How can one binder satisfy a site where arginine-rich loops, hydrophobic side chains and acidic groups lie close together? That is the problem posed by this bacterial CoA-binding domain-containing protein.

The target sequence: MEPQTEEIKQLEGSRTIAVVGFSPRPERPSHYVAKYLQEVGYRIIPVNPTLEEGLGERCYPDLESIPDQIDMVDIFRRSEFVGPVVDSAIEIGAKFVWMQDGVVDEKAAERATASGLSVVMDD

The starting binder, a nanobody: EVQLVESGGGLVQPGGSLTLSCAASGFTVRSYFMAWYRQAPGKKRELVAGIASFGMRFYMDSVKGRFTISRDNAKNSVYLQMNSLRAEDTAVYYCAAIPASSDADSDDYDYWGQGTLVTVSS

The predicted pose of the binder on its target:
Amino acid sequence: MEPQTEEIKQLEGSRTIAVVGFSPRPERPSHYVAKYLQEVGYRIIPVNPTLEEGLGERCYPDLESIPDQIDMVDIFRRSEFVGPVVDSAIEIGAKFVWMQDGVVDEKAAERATASGLSVVMDD
Amino acid sequence: EVQLVESGGGLVQPGGSLTLSCAASGFTVRSYFMAWYRQAPGKKRELVAGIASFGMRFYMDSVKGRFTISRDNAKNSVYLQMNSLRAEDTAVYYCAAIPASSDADSDDYDYWGQGTLVTVSS
């Protein structure tokens, strides 16, 4: 028996990302984007009120119930729900909000920027 | 009316190349997760490559280094460059538009093309 040693446990870019609207279906963007981010070293916390678990992490029903500090909120919700999610991200003290193009609530993005959060586009 | 029209499929020898095109109308491709899926006979439809609205690209492992997805916002089109084709790449390829804001498990707002057949055969 040999223990596995993973230098990647000291992860490059050890930021914690909440994925709001996470899907358990591997073919959905909210799943495969989250999985990719996890593979490259981010800790992913799935947020979906209908799930208990995702990508080997506990799934939470909302941002406020997450006991961990969240650095980035990645939003996969319909545009009418983006504003409330951004407001929750501000409330919990997130540093970044990742909004998807073309579905961004412009006023919510302005509130995030005015509150000191960075709106993340493109890498 | 939303439409996705694929083209560029055909018969090609192993090791060959094809470029698939997907022309979109009724919506702006920049606003969606655009993706190519494929379905071989008797198999489930699988994601091949995707491009997020913000430009990040995703590939299944078996096509990495061989396939390239790209987007031309001015032509409202998405492309799949397929190089070093293999027999196992034979499938109907579908262009899909998945709204970034779709709720987790809902397909209600996804758009799909009719598909284009790619056959890789000696």
């Amino acid at each position: 028996m040999e223990p596995q040693t993973e230098e990647i446990k000291q992860l490059e870019g050890s930021r914690t990302i909440a994925v709001v609207g996470f899907s358990p279906r591997p073919e959905r963007p909210s799943h495969y984007v989250a999985k990719y981010l996890q593979e490259v070293g981010y800790r992913i916390i799935p947020v979906n009120p209908t799930l208990e678990e995702g990508l080997g992490e506990r799934c939470y029903p909302d941002l406020e119930s997450i006991p961990d500090q969240i650095d980035m909120v990645d939003i996969f919700r319909r545009s009418e729900f983006v504003g409330p999610v951004v407001d929750s991200a501000i409330e919990i003290g997130a540093k970044f909000v990742w909004m998807q193009d073309g579905v961004v609530d412009e006023k919510a993005a302005e509130r995030a920027t005015a509150s000191g959060l960075s709106v993340v586009m493109d890498d | 009316e939303v439409q996705l029209v694929e083209s560029g499929g055909g018969l090609v020898q192993p090791g060959g190349s094809l470029t698939l095109s997907c022309a979109a109308s009724g919506f702006t491709v920049r606003s969606y997760f655009m993706a190519w899926y494929r379905q071989a006979p008797g198999k489930k439809r699988e994601l091949v490559a995707g491009i997020a609205s913000f430009g990040m690209r995703f590939y299944m492992d078996s096509v990495k280094g061989r396939f390239t997805i790209s987007r031309d916002n001015a032509k409202n089109s998405v492309y799949l460059q397929m190089n070093s084709l293999r027999a196992e790449d034979t499938a109907v390829y579908y262009c899909a538009a998945i709204p970034a804001s779709s709720d987790a498990d809902s397909d209600d707002y996804d758009y799909w093309g009719q598909g284009t057949l790619v056959t890789v055969s000696s």

Every structure here, and every verdict on binding, is computed rather than measured. Numbering runs sequentially along each chain and follows no antibody scheme. Each trial makes swaps in the binder and is compared with the baseline, the best design so far.

In the binder's CDR3 loop, A104 rests on target S23, and D107 forms salt bridges with target R25 and R28. How would binding shift with A104V+D107E?

Result: It would likely weaken. No reliable pose emerges, so we can only infer that valine crowds the site or that the longer glutamate misplaces its charge.

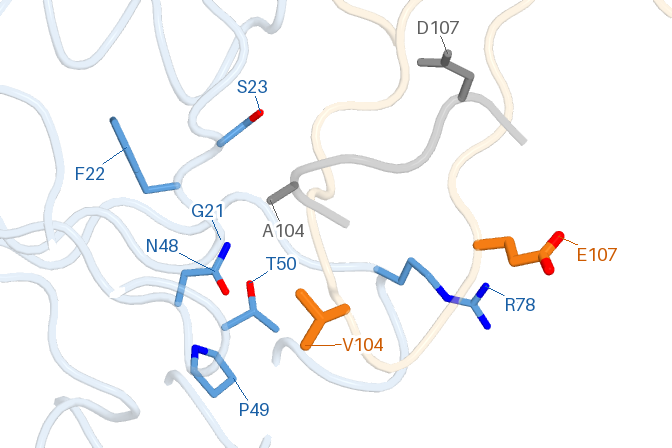
A104V+D107E near target G21, S23 and R78, with old side chains gray, new ones orange and target residues blue. Throughout, dashed lines are the polar contacts of just the one model drawn; the text follows the consensus of the predictions, so the two can differ.

Binder F54, in CDR2, lies against target W98, Q100 and D122, while D107 pairs with the same arginines. Does F54Y+D107E strengthen the hold?

Result: No, predicted binding gets weaker, and the pose is uncertain. Both setbacks share D107E, which makes it the suspect, though it is not tested alone.

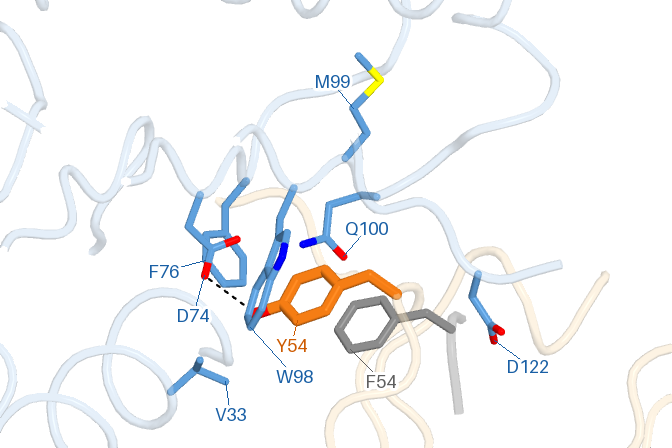
F54Y beside target W98, Q100 and D122.

Binder Y109 leans on target R78 and hydrogen-bonds to it. With F54 still beside target W98, is F54Y+Y109N bad news?

Result: No, predicted binding rises, and both swaps enter the baseline. Y54 touches target T5, E7 and W98 and hydrogen-bonds to Q100, while binder S53 gains hydrogen bonds to target D101. N109 has no lasting partner. Tyrosine plausibly suits this partly polar patch by adding a hydroxyl to the ring, but either swap could contribute.

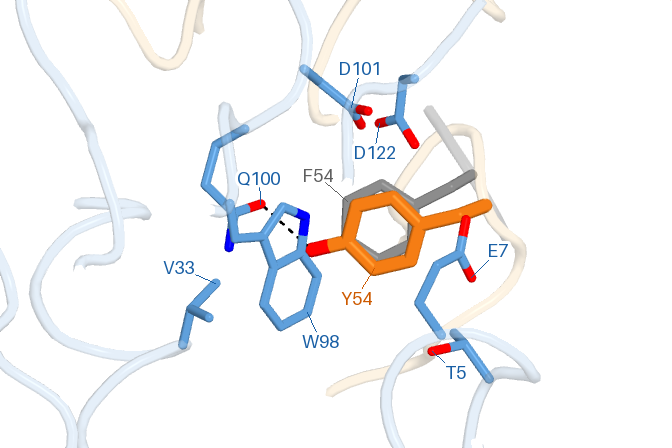
F54Y among target T5, E7, W98 and Q100.

Binder Y54 now bonds to target Q100, and A100 sits against target F76 and Q100. How would a binder carrying Y54L+A100K fare?

Result: Likely far worse than the baseline, with no dependable pose. Leucine gives up both ring and hydroxyl, and lysine may be too long for alanine's space.

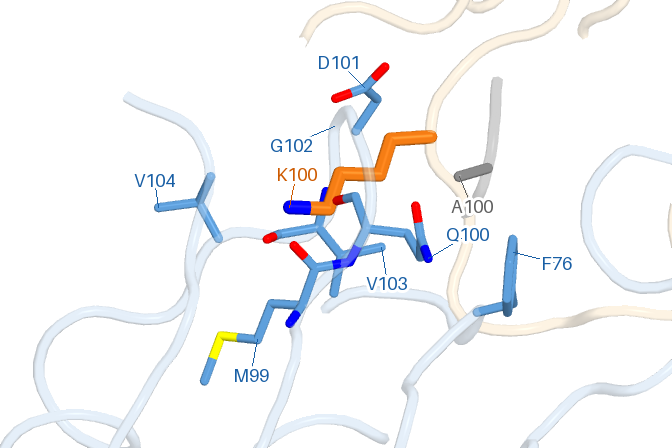
A100K near target F76, Q100 and D101.

Binder D103 forms a salt bridge with target R78, and Y54 lies on target W98 and Q100. Could you say whether Y54H+D103Y is favourable?

Result: It is predicted to be strongly unfavourable. The new contacts are unresolved, but losing an acid beside arginine, or shrinking the ring at 54, could explain it.

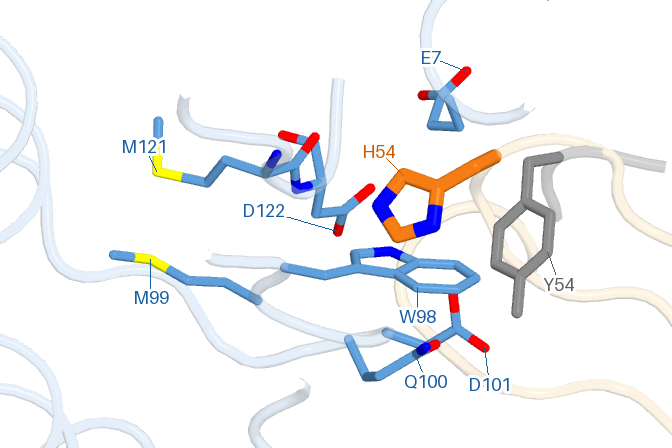
Y54H beside target E7, W98 and Q100.

Binder F33, in CDR1, nestles among target P29, Y32, V33, F76, Q100 and D101, sharing F76 and Q100 with binder A100. What would F33R+A100W do to binding?

Result: It would likely weaken greatly, and no convincing pose appears. Arginine brings charge to a largely hydrophobic patch, and tryptophan may overfill the neighbouring space.

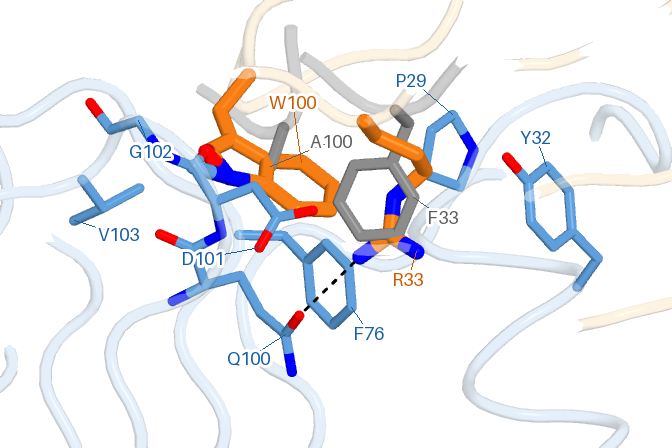
F33R+A100W among target P29, Y32, F76 and Q100.

Binder G55 grazes target P3 and T5, while F58 covers Y32, V33 and Y36 on a target helix. Does G55L+F58K tighten the grip?

Result: No, predicted binding is much weaker. Without a trustworthy pose, a reasonable guess is that lysine cannot replace the ring's broad contact with the helix, though leucine may also strain the loop.

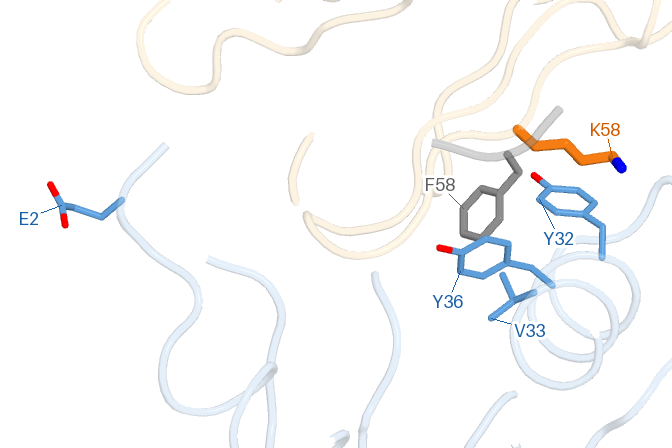
F58K facing target Y32, V33 and Y36.

Binder R57 touches target P3, and A104 contacts target S23, hydrogen-bonding through its backbone. Does R57T+A104S spell trouble?

Result: No, the prediction is about neutral, and the baseline stays. Neither new residue keeps a steady contact, which suggests that the old contacts add little.

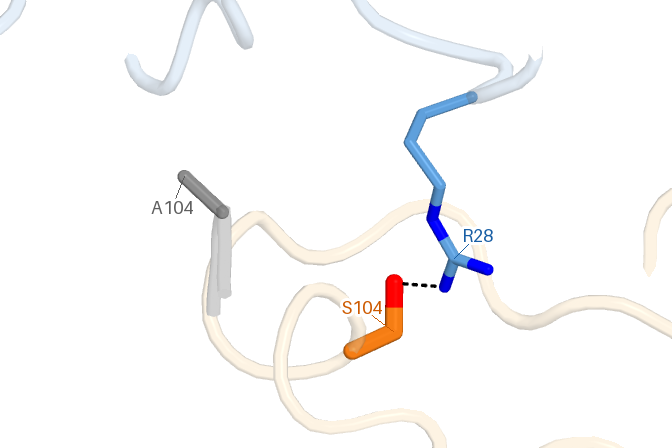
A104S with target R28.

Binder V29 has no regular partner on the target, while the backbone of S106 hydrogen-bonds to target R28. How would V29F+S106G compare with the baseline?

Result: Likely far better, and both swaps are carried forward. Neither new residue steadily touches the target, so their own contacts do not explain the gain. Elsewhere, binder S31 gains a hydrogen bond to target D122, and binder S101 and D105 meet target R77 and R78 respectively, although binder F33 leaves target Y32. Perhaps phenylalanine supports CDR1 while glycine lets CDR3 settle differently.

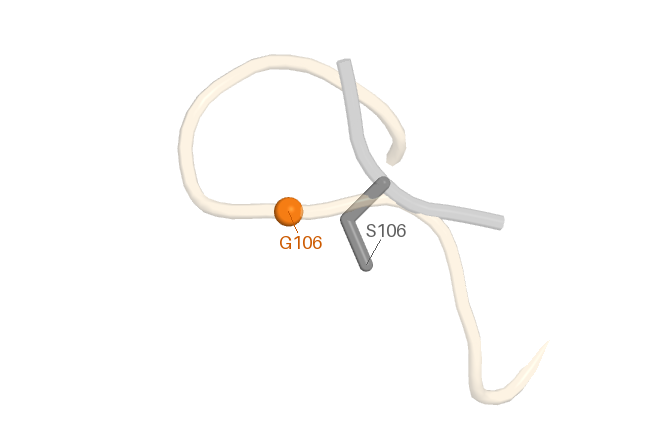
S106G, with no target residue near enough to draw.

Binder S101 lies along target R77 and R78. Binder D103 now hydrogen-bonds to target S23, touches R28 and forms a salt bridge with R25. Is S101M+D103Q a favourable change?

Result: No, it is computed to be very unfavourable. M101 keeps the same partners, but Q103 touches only target R78, and binder R30 loses its salt bridge to target D122. Removing a negative charge among arginines is a likely cause.

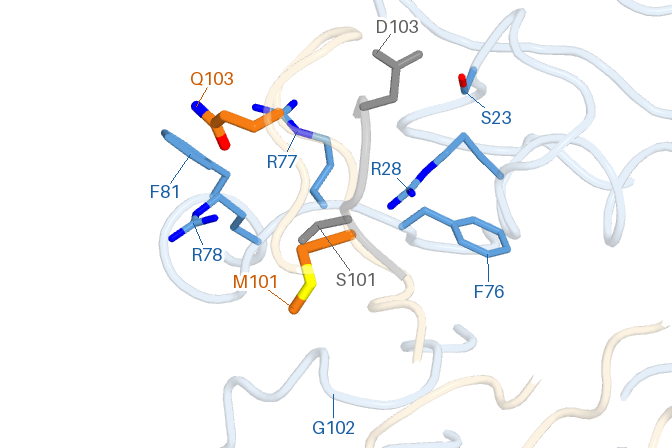
S101M+D103Q near target S23, R28, R77 and R78.

Binder F33 presses on the patch around target P29, V33 and F76, and Y54 on that around target E7, W98 and Q100. How would binding respond to F33W+Y54N?

Result: It would probably fall sharply, and the binder cannot be placed reliably. Tryptophan may be too bulky, and asparagine too short to cover what tyrosine does.

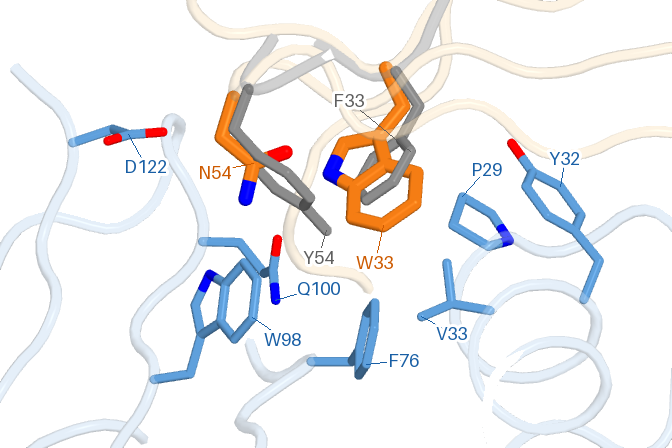
F33W+Y54N among target P29, V33, F76, W98 and Q100.

Return to binder S101, against target R77 and R78, and D103, against target S23, R25 and R28. Does S101I+D103I strengthen binding?

Result: No, it is expected to get much weaker. I101 retains its neighbours and I103 still touches target R25 and R28, but the salt bridge and hydrogen bond vanish. Contact alone seems a poor substitute for charge, although both trials at this pair also enlarge residue 101.

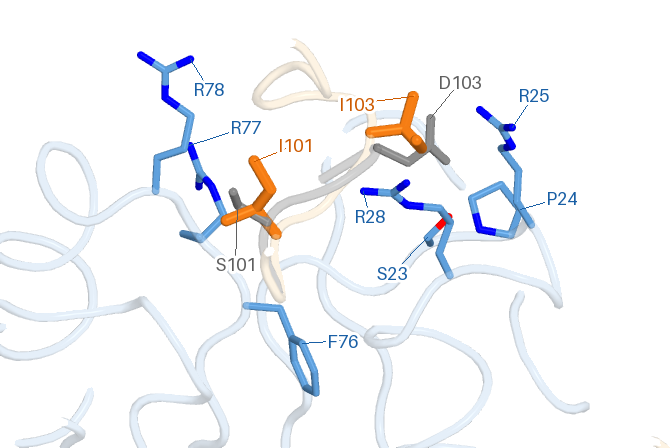
S101I+D103I beside target R25, R28, R77 and R78.

Binder G55 now brushes target M1, and M56 rests on target Y36. Is G55M+M56F bad for binding?

Result: No, predicted binding stays about level, and the swaps are not kept. M55 only skims target M1 and E2, while F56 reaches target P3, L11, Y36 and W98. The contacts do not explain why that wider reach earns nothing.

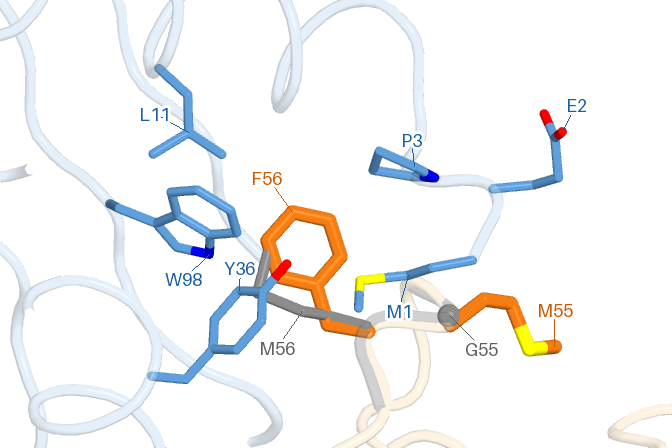
G55M+M56F near target M1, P3, L11, Y36 and W98.

Binder F29 makes no sustained target contact, and A104 now sits on target G21. Where would F29V+A104S leave the binder?

Result: Likely worse off than the baseline. V29 also lacks a steady partner, while S104 keeps target G21 and adds a hydrogen bond to the backbone of target F76. However, binder S31 and Y54 lose target D122 and D101 respectively. Since A104S was tolerated in an earlier pair, this hints that F29 helps indirectly.

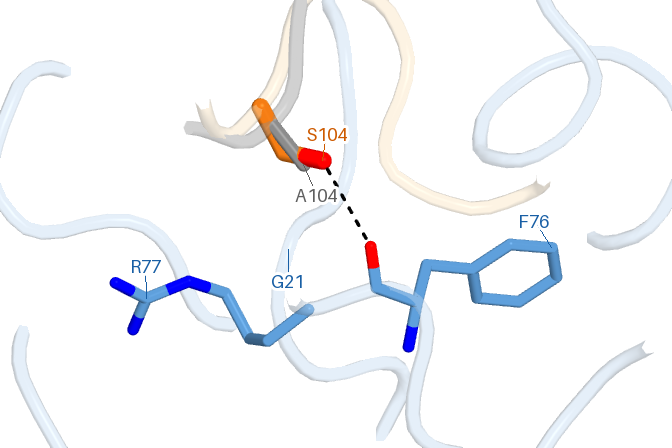
A104S beside target G21, F76 and R77.

Binder F33 contacts target P29, V33, F76, Q100 and D101, whereas G106 holds nothing steadily. Would you call F33V+G106R favourable?

Result: The prediction is highly unfavourable, with no clear pose. Valine may leave the hydrophobic patch underfilled, and arginine may restrict the loop or repel the target's arginines.

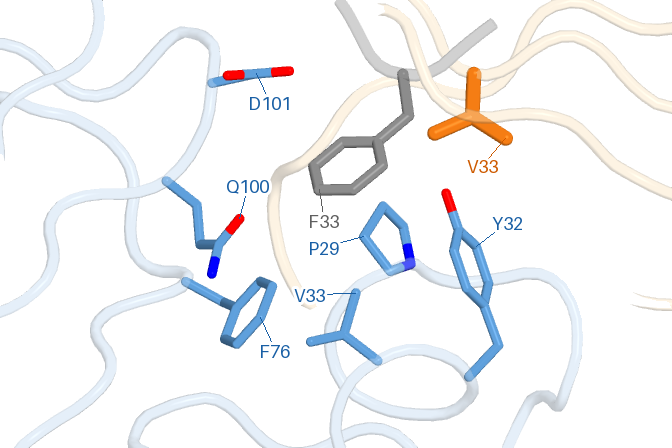
F33V among target P29, V33, F76 and Q100.

The best design overall carries V29F+F54Y+S106G+Y109N. It is predicted to bind far better than the start, with a confidently modelled interface.

Its sequence: EVQLVESGGGLVQPGGSLTLSCAASGFTFRSYFMAWYRQAPGKKRELVAGIASYGMRFYMDSVKGRFTISRDNAKNSVYLQMNSLRAEDTAVYYCAAIPASSDADGDDNDYWGQGTLVTVSS

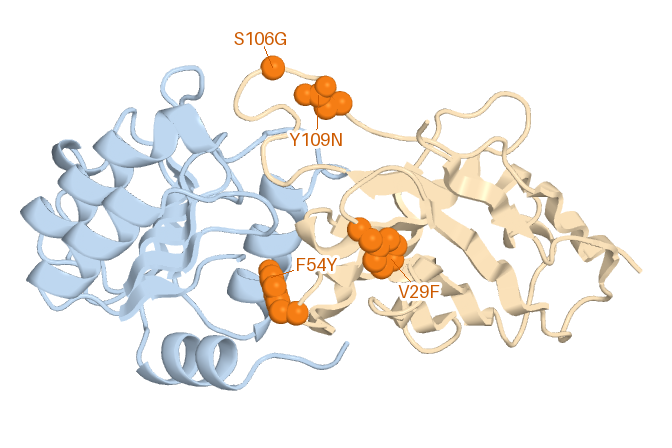
The whole final complex, with the target pale blue, the binder pale orange and side chains that differ from the start as orange spheres.

So what does this target want? The predictions favour aromatic rings on its hydrophobic surfaces: binder F33 on target P29, V33 and F76, binder F58 along the helix bearing target Y32 and Y36, and binder Y54 on target W98 with a hydrogen bond to Q100. They favour aspartates facing its arginines, with binder D103, D105, D107 and D110 serving target R25, R28 and R77, while binder R30, S31 and S53 meet the acidic target D122 and D101. Binder F29 and G106 appear to help together, perhaps through loop shape.

Because the swaps come in pairs, the cautions are inferences. The predictions favour keeping binder positions 100 and 101 small, and avoiding a resized ring at 33, charge at 33 or 58, a smaller side chain at 54, a neutral one at 103 or a longer acid at 107.